The target is a cation transporter from the Bacteroidota/Chlorobiota group, possibly just one domain of it.

Target sequence: MTEILSISGMSCQGCVASVQKAISRLPVEKAEVEIGKAMVEFDESKVTHHQLVEVIEDAGFEVAATW

Starting nanobody, numbered sequentially along the chain: QVQLVESGGGLVQAGDSLRLSCAASGRTDSIHIMAWFRQAPGKEREFVAAIIWSFGPTYYADSVRGRFTISKDNAKNTVNLRMNSLKSEDTAIYYCAASSNGRVDGYRDEDFYKYWGQGTQVTVSS

All structures and outcomes here are computed predictions that have not been verified by experiment.

The first candidate changes the binder's serine 54 to proline, removing a side chain in the CDR2 loop that hydrogen-bonds to the target's Lys37. This variant is predicted to bind about as well as the starting design, which remains the current lead. Its position on the target is uncertain, but the tie suggests that the bond is dispensable.

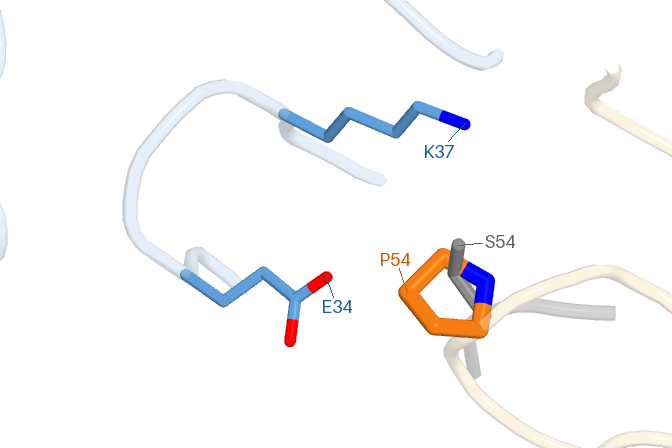
Serine 54 to proline near target Glu34 and Lys37, with the old side chain gray, the new one orange and target residues blue. In every panel, a dashed line is a polar contact in that particular model; the description keeps to bonds found in a majority of the models.

The next candidate combines serine 54 to proline, proline 57 to aspartate, asparagine 101 to aspartate and valine 104 to threonine. Pro57 rests on the target's Met39, Asn101 has no steady partner, and Val104 lies against the target's Thr2, their backbones hydrogen-bonded. We'd expect weaker binding than the current lead's. No reliable arrangement emerges, though making nonpolar contacts polar may be costly.

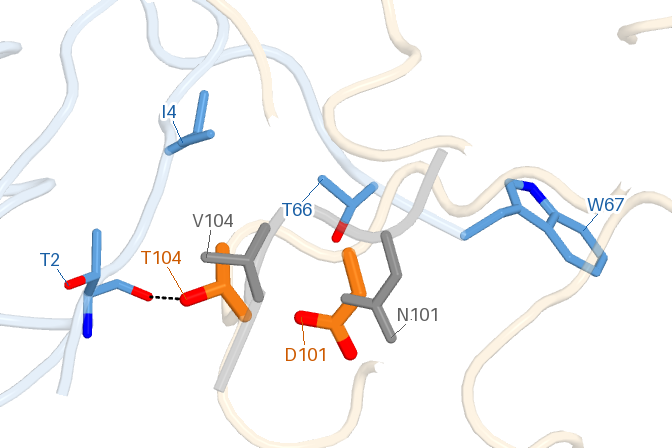
Valine 104 to threonine and asparagine 101 to aspartate, with target Thr2, Ile4, Thr66 and Trp67.

Histidine 32 to asparagine, in CDR1, comes with arginine 103 to valine, in CDR3. His32 touches the target's Ile4, while Arg103 meets its Met1 and Glu3 and forms a salt bridge with its Glu44. With both substitutions, the modelled complex is about as stable as before. Asn32 keeps the Ile4 contact and hydrogen-bonds to target Lys37 in place of Ser54. Val103 keeps the packing without the salt bridge, so gains and losses may cancel.

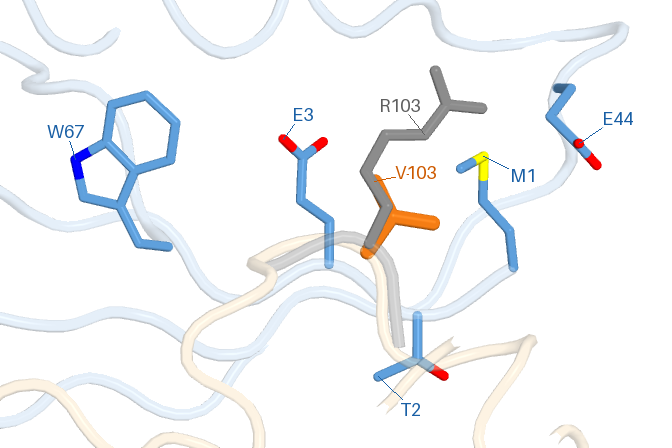
Arginine 103 to valine, with target Met1, Glu3 and Glu44.

Another candidate changes phenylalanine 55 to tyrosine and asparagine 101 to leucine. Only Phe55 has steady contacts, spreading over the target's Glu32, Glu34, Lys37, Ala38 and Met39. The predicted interface is worse than the current lead's. The new contacts are unclear; tyrosine's hydroxyl might fit poorly, but the leucine could equally be responsible.

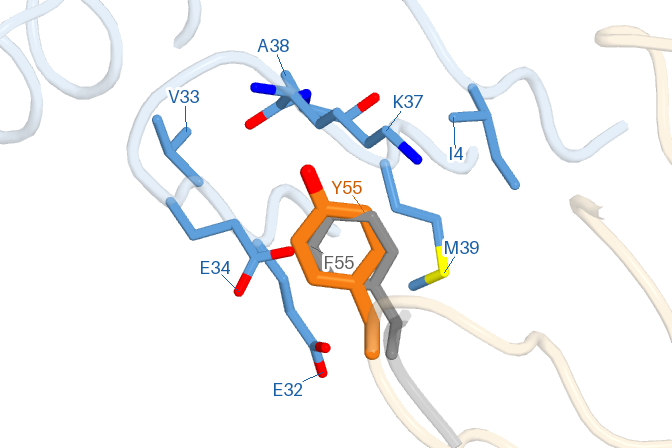
Phenylalanine 55 to tyrosine, with target Glu32, Glu34, Lys37 and Met39.

Valine 104 to arginine and aspartate 105 to tyrosine alter residues that both hydrogen-bond to the backbone of target Thr2, with Asp105 also touching target Met1. Set against the current lead, this variant is a weaker binder in the prediction. It cannot be placed confidently; perhaps the bulkier side chains disturb pairing with the target's first strand.

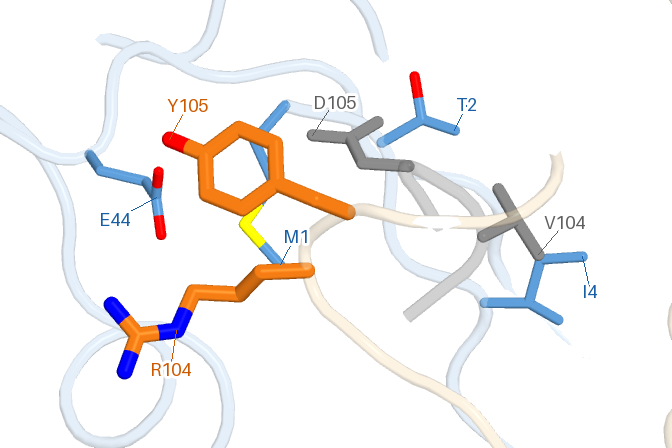
Valine 104 to arginine and aspartate 105 to tyrosine, overlaid on the earlier design's pose near target Met1 and Thr2.

Serine 100 to aspartate and arginine 103 to histidine replace a residue that grazes target Thr66 and the salt-bridge partner of target Glu44. When they are introduced, the computed complex is about as tight as before. Its geometry is uncertain, but Arg103 seems replaceable in this combination.

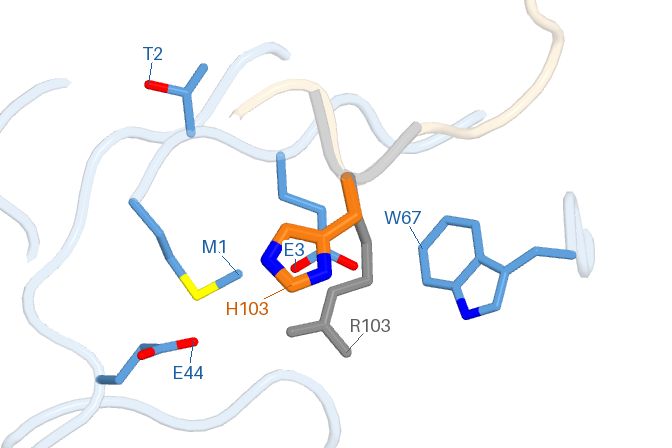
Arginine 103 to histidine, with target Met1, Glu3 and Glu44.

Histidine 32 to leucine, beside target Ile4, is paired with serine 100 to aspartate, near target Thr66. This variant is predicted to be little different from the current lead in binding. Leu32 touches the target's Ile4 and Lys37, while Asp100 finds no steady partner. The added packing may be offset as Ser54 loses its hydrogen bond and Arg103 leaves target Glu3.

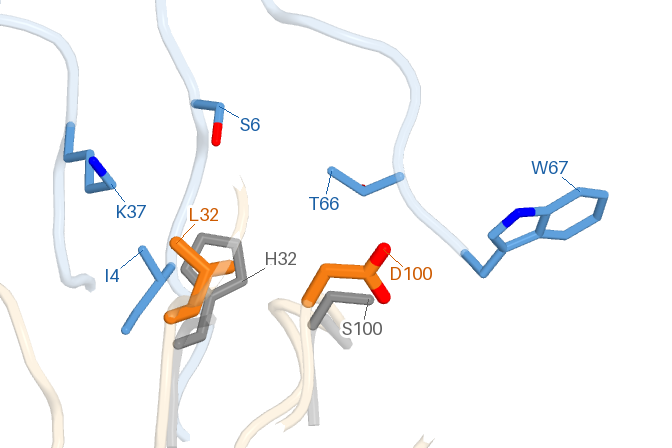
Histidine 32 to leucine and serine 100 to aspartate, with target Ile4, Lys37 and Thr66.

The following candidate changes histidine 32 to asparagine, phenylalanine 55 to methionine, proline 57 to isoleucine and aspartate 105 to isoleucine. The old residues touch the target's first strand and its patch around Met39. Here we'd expect binding to fall below the current lead's. Losing the aromatic ring is a plausible cause, but no dependable structure supports singling it out.

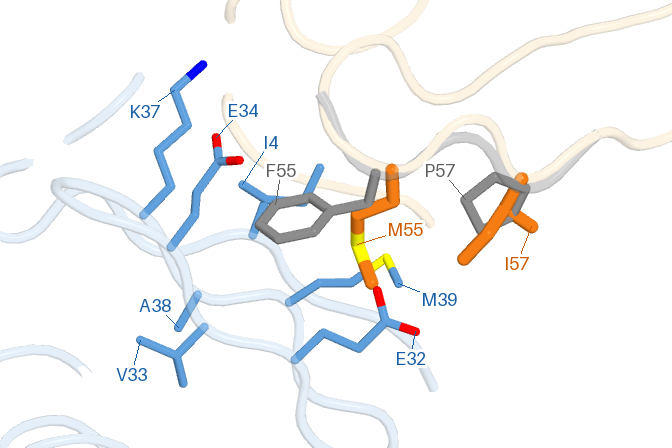
Phenylalanine 55 to methionine and proline 57 to isoleucine, overlaid on the earlier design's pose near target Glu32, Lys37 and Met39.

Within CDR1, histidine 32 to asparagine now accompanies methionine 34 to valine. His32 leans on target Ile4, and Met34 makes no lasting target contact. With this pair, the complex is predicted to be more stable, and the candidate becomes the current lead. Asn32 again takes over Ser54's bond to target Lys37, and the backbone of binder Asp29 joins in. Val34 stays off the interface but might help shape the loop. Since earlier combinations containing Asn32 brought no gain, the credit belongs to the pair.

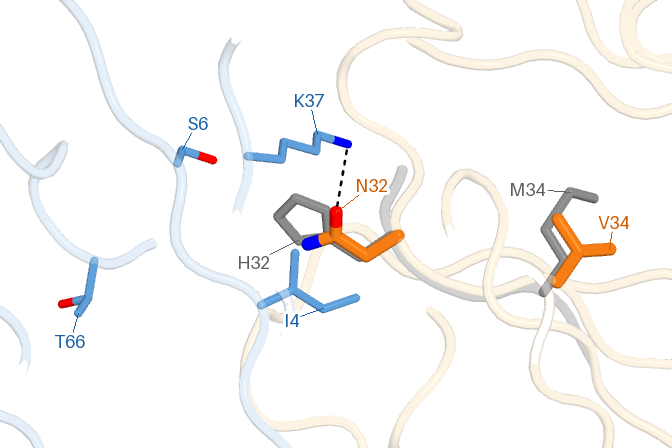
Histidine 32 to asparagine and methionine 34 to valine, with target Ile4 and Lys37.

Next come serine 54 to valine, serine 100 to threonine, glycine 102 to methionine and aspartate 109 to glutamate. Ser54 now hydrogen-bonds to target Glu34, Gly102 pairs backbones with target Ile4, and the others lack steady contacts. The modelled interface is better than the current lead's, so all four carry forward. Val54 rests against Glu34, and Met102 keeps the backbone bond while reaching His49 on a target helix. Thr100 and Glu109 remain unengaged, making the added packing a likely explanation, though no substitution is tested alone.

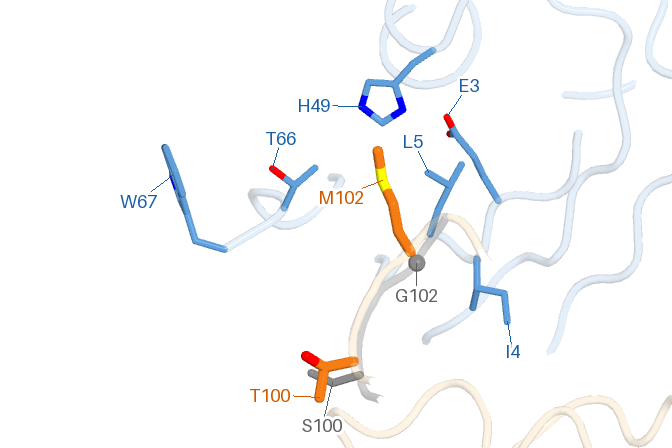
Glycine 102 to methionine and serine 100 to threonine, with target Ile4, His49 and Thr66.

Proline 57 to arginine changes a CDR2 residue sitting on target Met39. Compared with the current lead, this variant is a stronger predicted binder and takes its place. Arg57 retains that contact and forms salt bridges with the target's Glu32 and Glu41. These apparently outweigh the nearby positive charge of target Lys30 and the loss of backbone bonds from binder Asp29 and Ile31 to target Lys37.

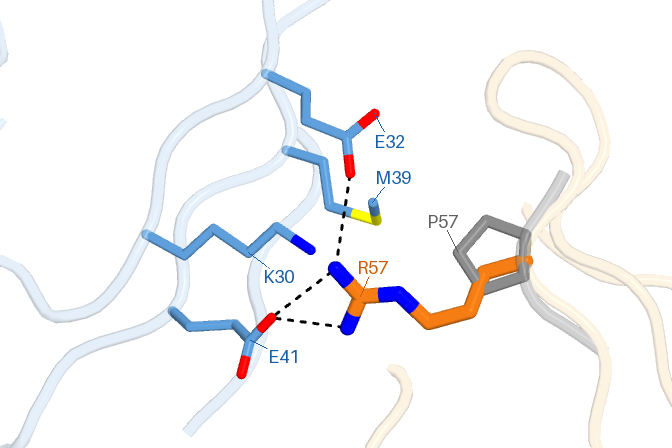
Proline 57 to arginine, with target Lys30, Glu32, Met39 and Glu41.

Phenylalanine 55 to isoleucine arrives with aspartate 105 to glycine. Phe55 covers the target's Glu32 to Glu34 and Lys37 to Met39, while Asp105 holds its Met1 and Thr2. Once both are introduced, the computed complex is far weaker. There is no trustworthy structure to inspect, but shrinking both side chains probably sacrifices packing.

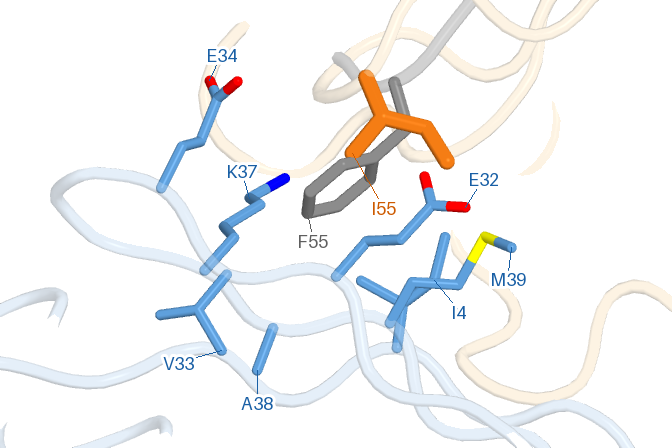
Phenylalanine 55 to isoleucine, with target Glu32, Val33, Glu34 and Met39.

Phenylalanine 55 to isoleucine is then tried alone on that same patch. This variant is predicted to bind far more weakly than the current lead. Ile55 keeps most of the ring's neighbours but loses target Val33, while binder Ile52 and Val54 lose touch with target Ile4 and Glu34, respectively. A broad, flat ring probably covers these strands in a way that a branched side chain cannot.

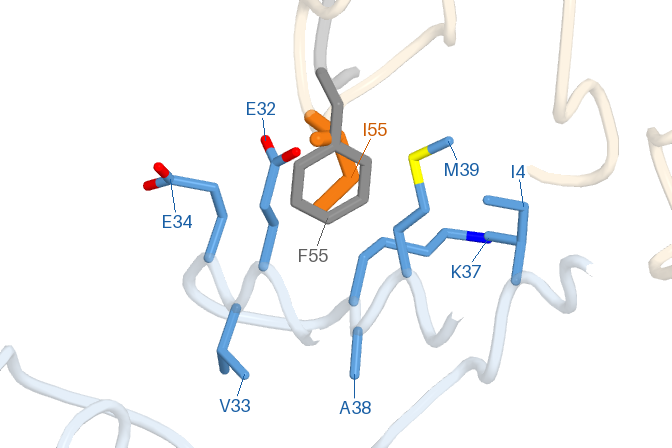
Phenylalanine 55 to isoleucine, with target Ile4, Val33, Glu34 and Lys37.

Isoleucine 52 to alanine shortens a CDR2 side chain touching the target's Ile4 and Met39. We'd expect stronger binding than the current lead's, and the substitution is kept. Ala52 has no steady target contact, yet Phe55 now reaches the target's Ile4, Arg57 its Lys30 and Met102 its Leu5. Removing bulk may let the surrounding residues settle closer.

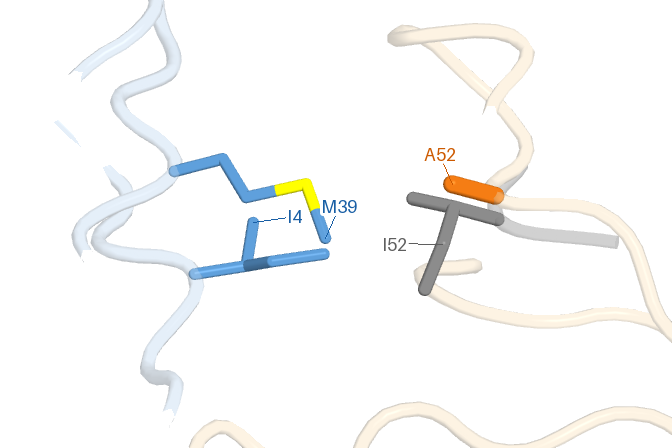
Isoleucine 52 to alanine, with target Ile4 and Met39.

Serine 30 to threonine adds a methyl group to a CDR1 residue that just brushes target Lys37. With it, the modelled complex is about as stable as before, and the current lead stands. Binder Ala52 picks up target Met39, but Thr30 still only skims Lys37, which may be why little changes.

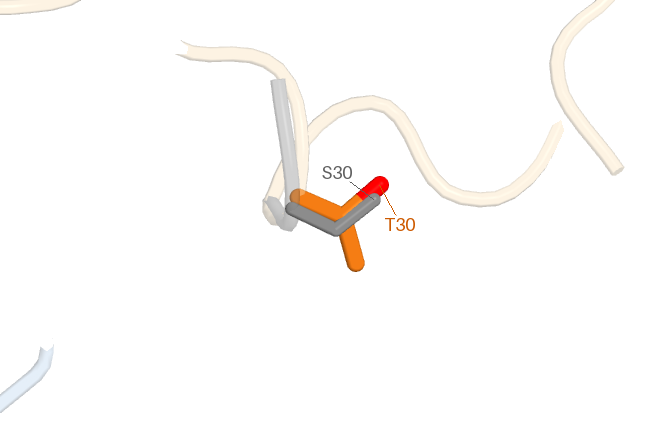
Serine 30 to threonine, with no target residue close enough to be drawn.

Arginine 57 to asparagine replaces the residue bridging the target's Glu32 and Glu41 and touching its Lys30 and Met39. The interface is predicted to be worse than the current lead's. Asn57 hardly reaches Glu32 and Met39. Being short and neutral, it gives up both salt bridges, and new contacts from binder Val54 and Asp105 apparently cannot compensate.

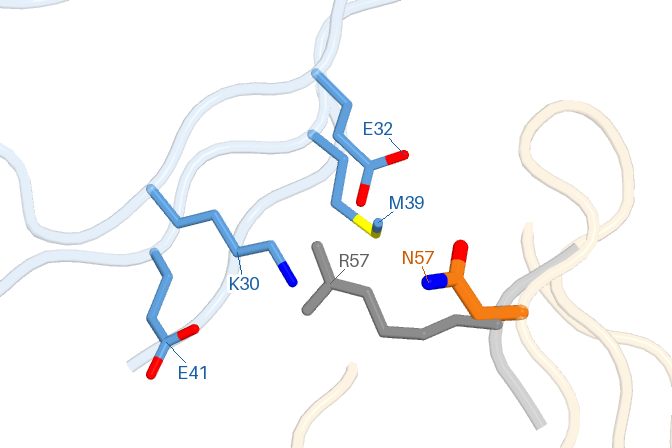
Arginine 57 to asparagine, with target Lys30, Glu32, Met39 and Glu41.

Arginine 103 to valine removes a side chain that lies against the target's Met1 and Glu3 and now forms its salt bridge with Glu3. Set against the current lead, this variant is a far weaker predicted binder. Its contacts cannot be assigned reliably. Earlier replacements of Arg103 were tolerated, so either their companion substitutions masked a cost or the arginine matters more in this remodelled interface.

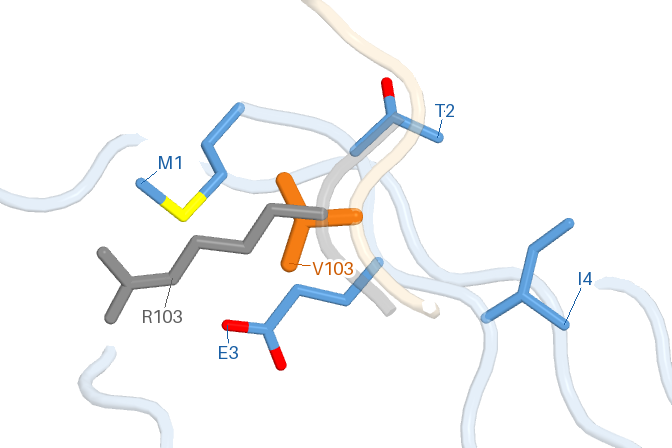
Arginine 103 to valine, overlaid on the earlier design's pose near target Met1 and Glu3.

The best design overall is the candidate that introduces Ala52, which also carries Asn32, Val34, Val54, Arg57, Thr100, Met102 and Glu109. It is predicted to bind far better than the starting nanobody, with moderate confidence in the modelled interface.

Final sequence: QVQLVESGGGLVQAGDSLRLSCAASGRTDSINIVAWFRQAPGKEREFVAAIAWVFGRTYYADSVRGRFTISKDNAKNTVNLRMNSLKSEDTAIYYCAASTNMRVDGYREEDFYKYWGQGTQVTVSS

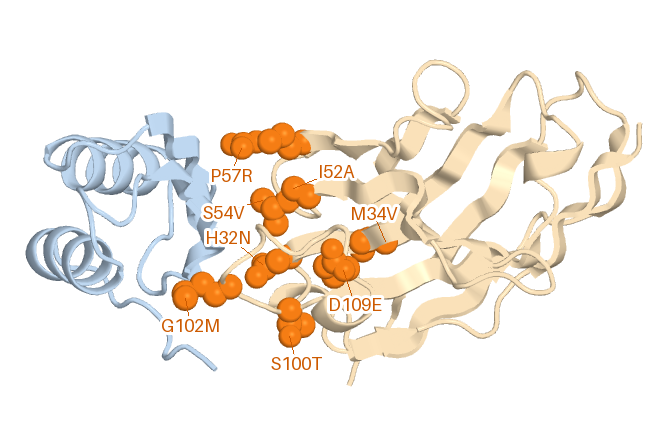
The whole final complex, with the target pale blue, the binder pale orange and side chains that differ from the start as orange spheres.

For this target, the predictions favor a binder that covers the exposed strands and complements their glutamates. The clearest preferences are phenylalanine at 55 for flat packing, arginine at 57 for target Glu32 and Glu41, a small residue at 52 and, in the final setting, arginine at 103 for target Glu3.

Binder positions 102, 104 and 105 hydrogen-bond to the backbone of the target's first strand. Methionine at 102, valine at 54 and a hydrogen-bonding asparagine at 32 fit well, although their support comes only from combined substitutions. The predictions argue against isoleucine at 55, short neutral replacements for the final design's Arg57 or Arg103, and enlarging 104 and 105 together.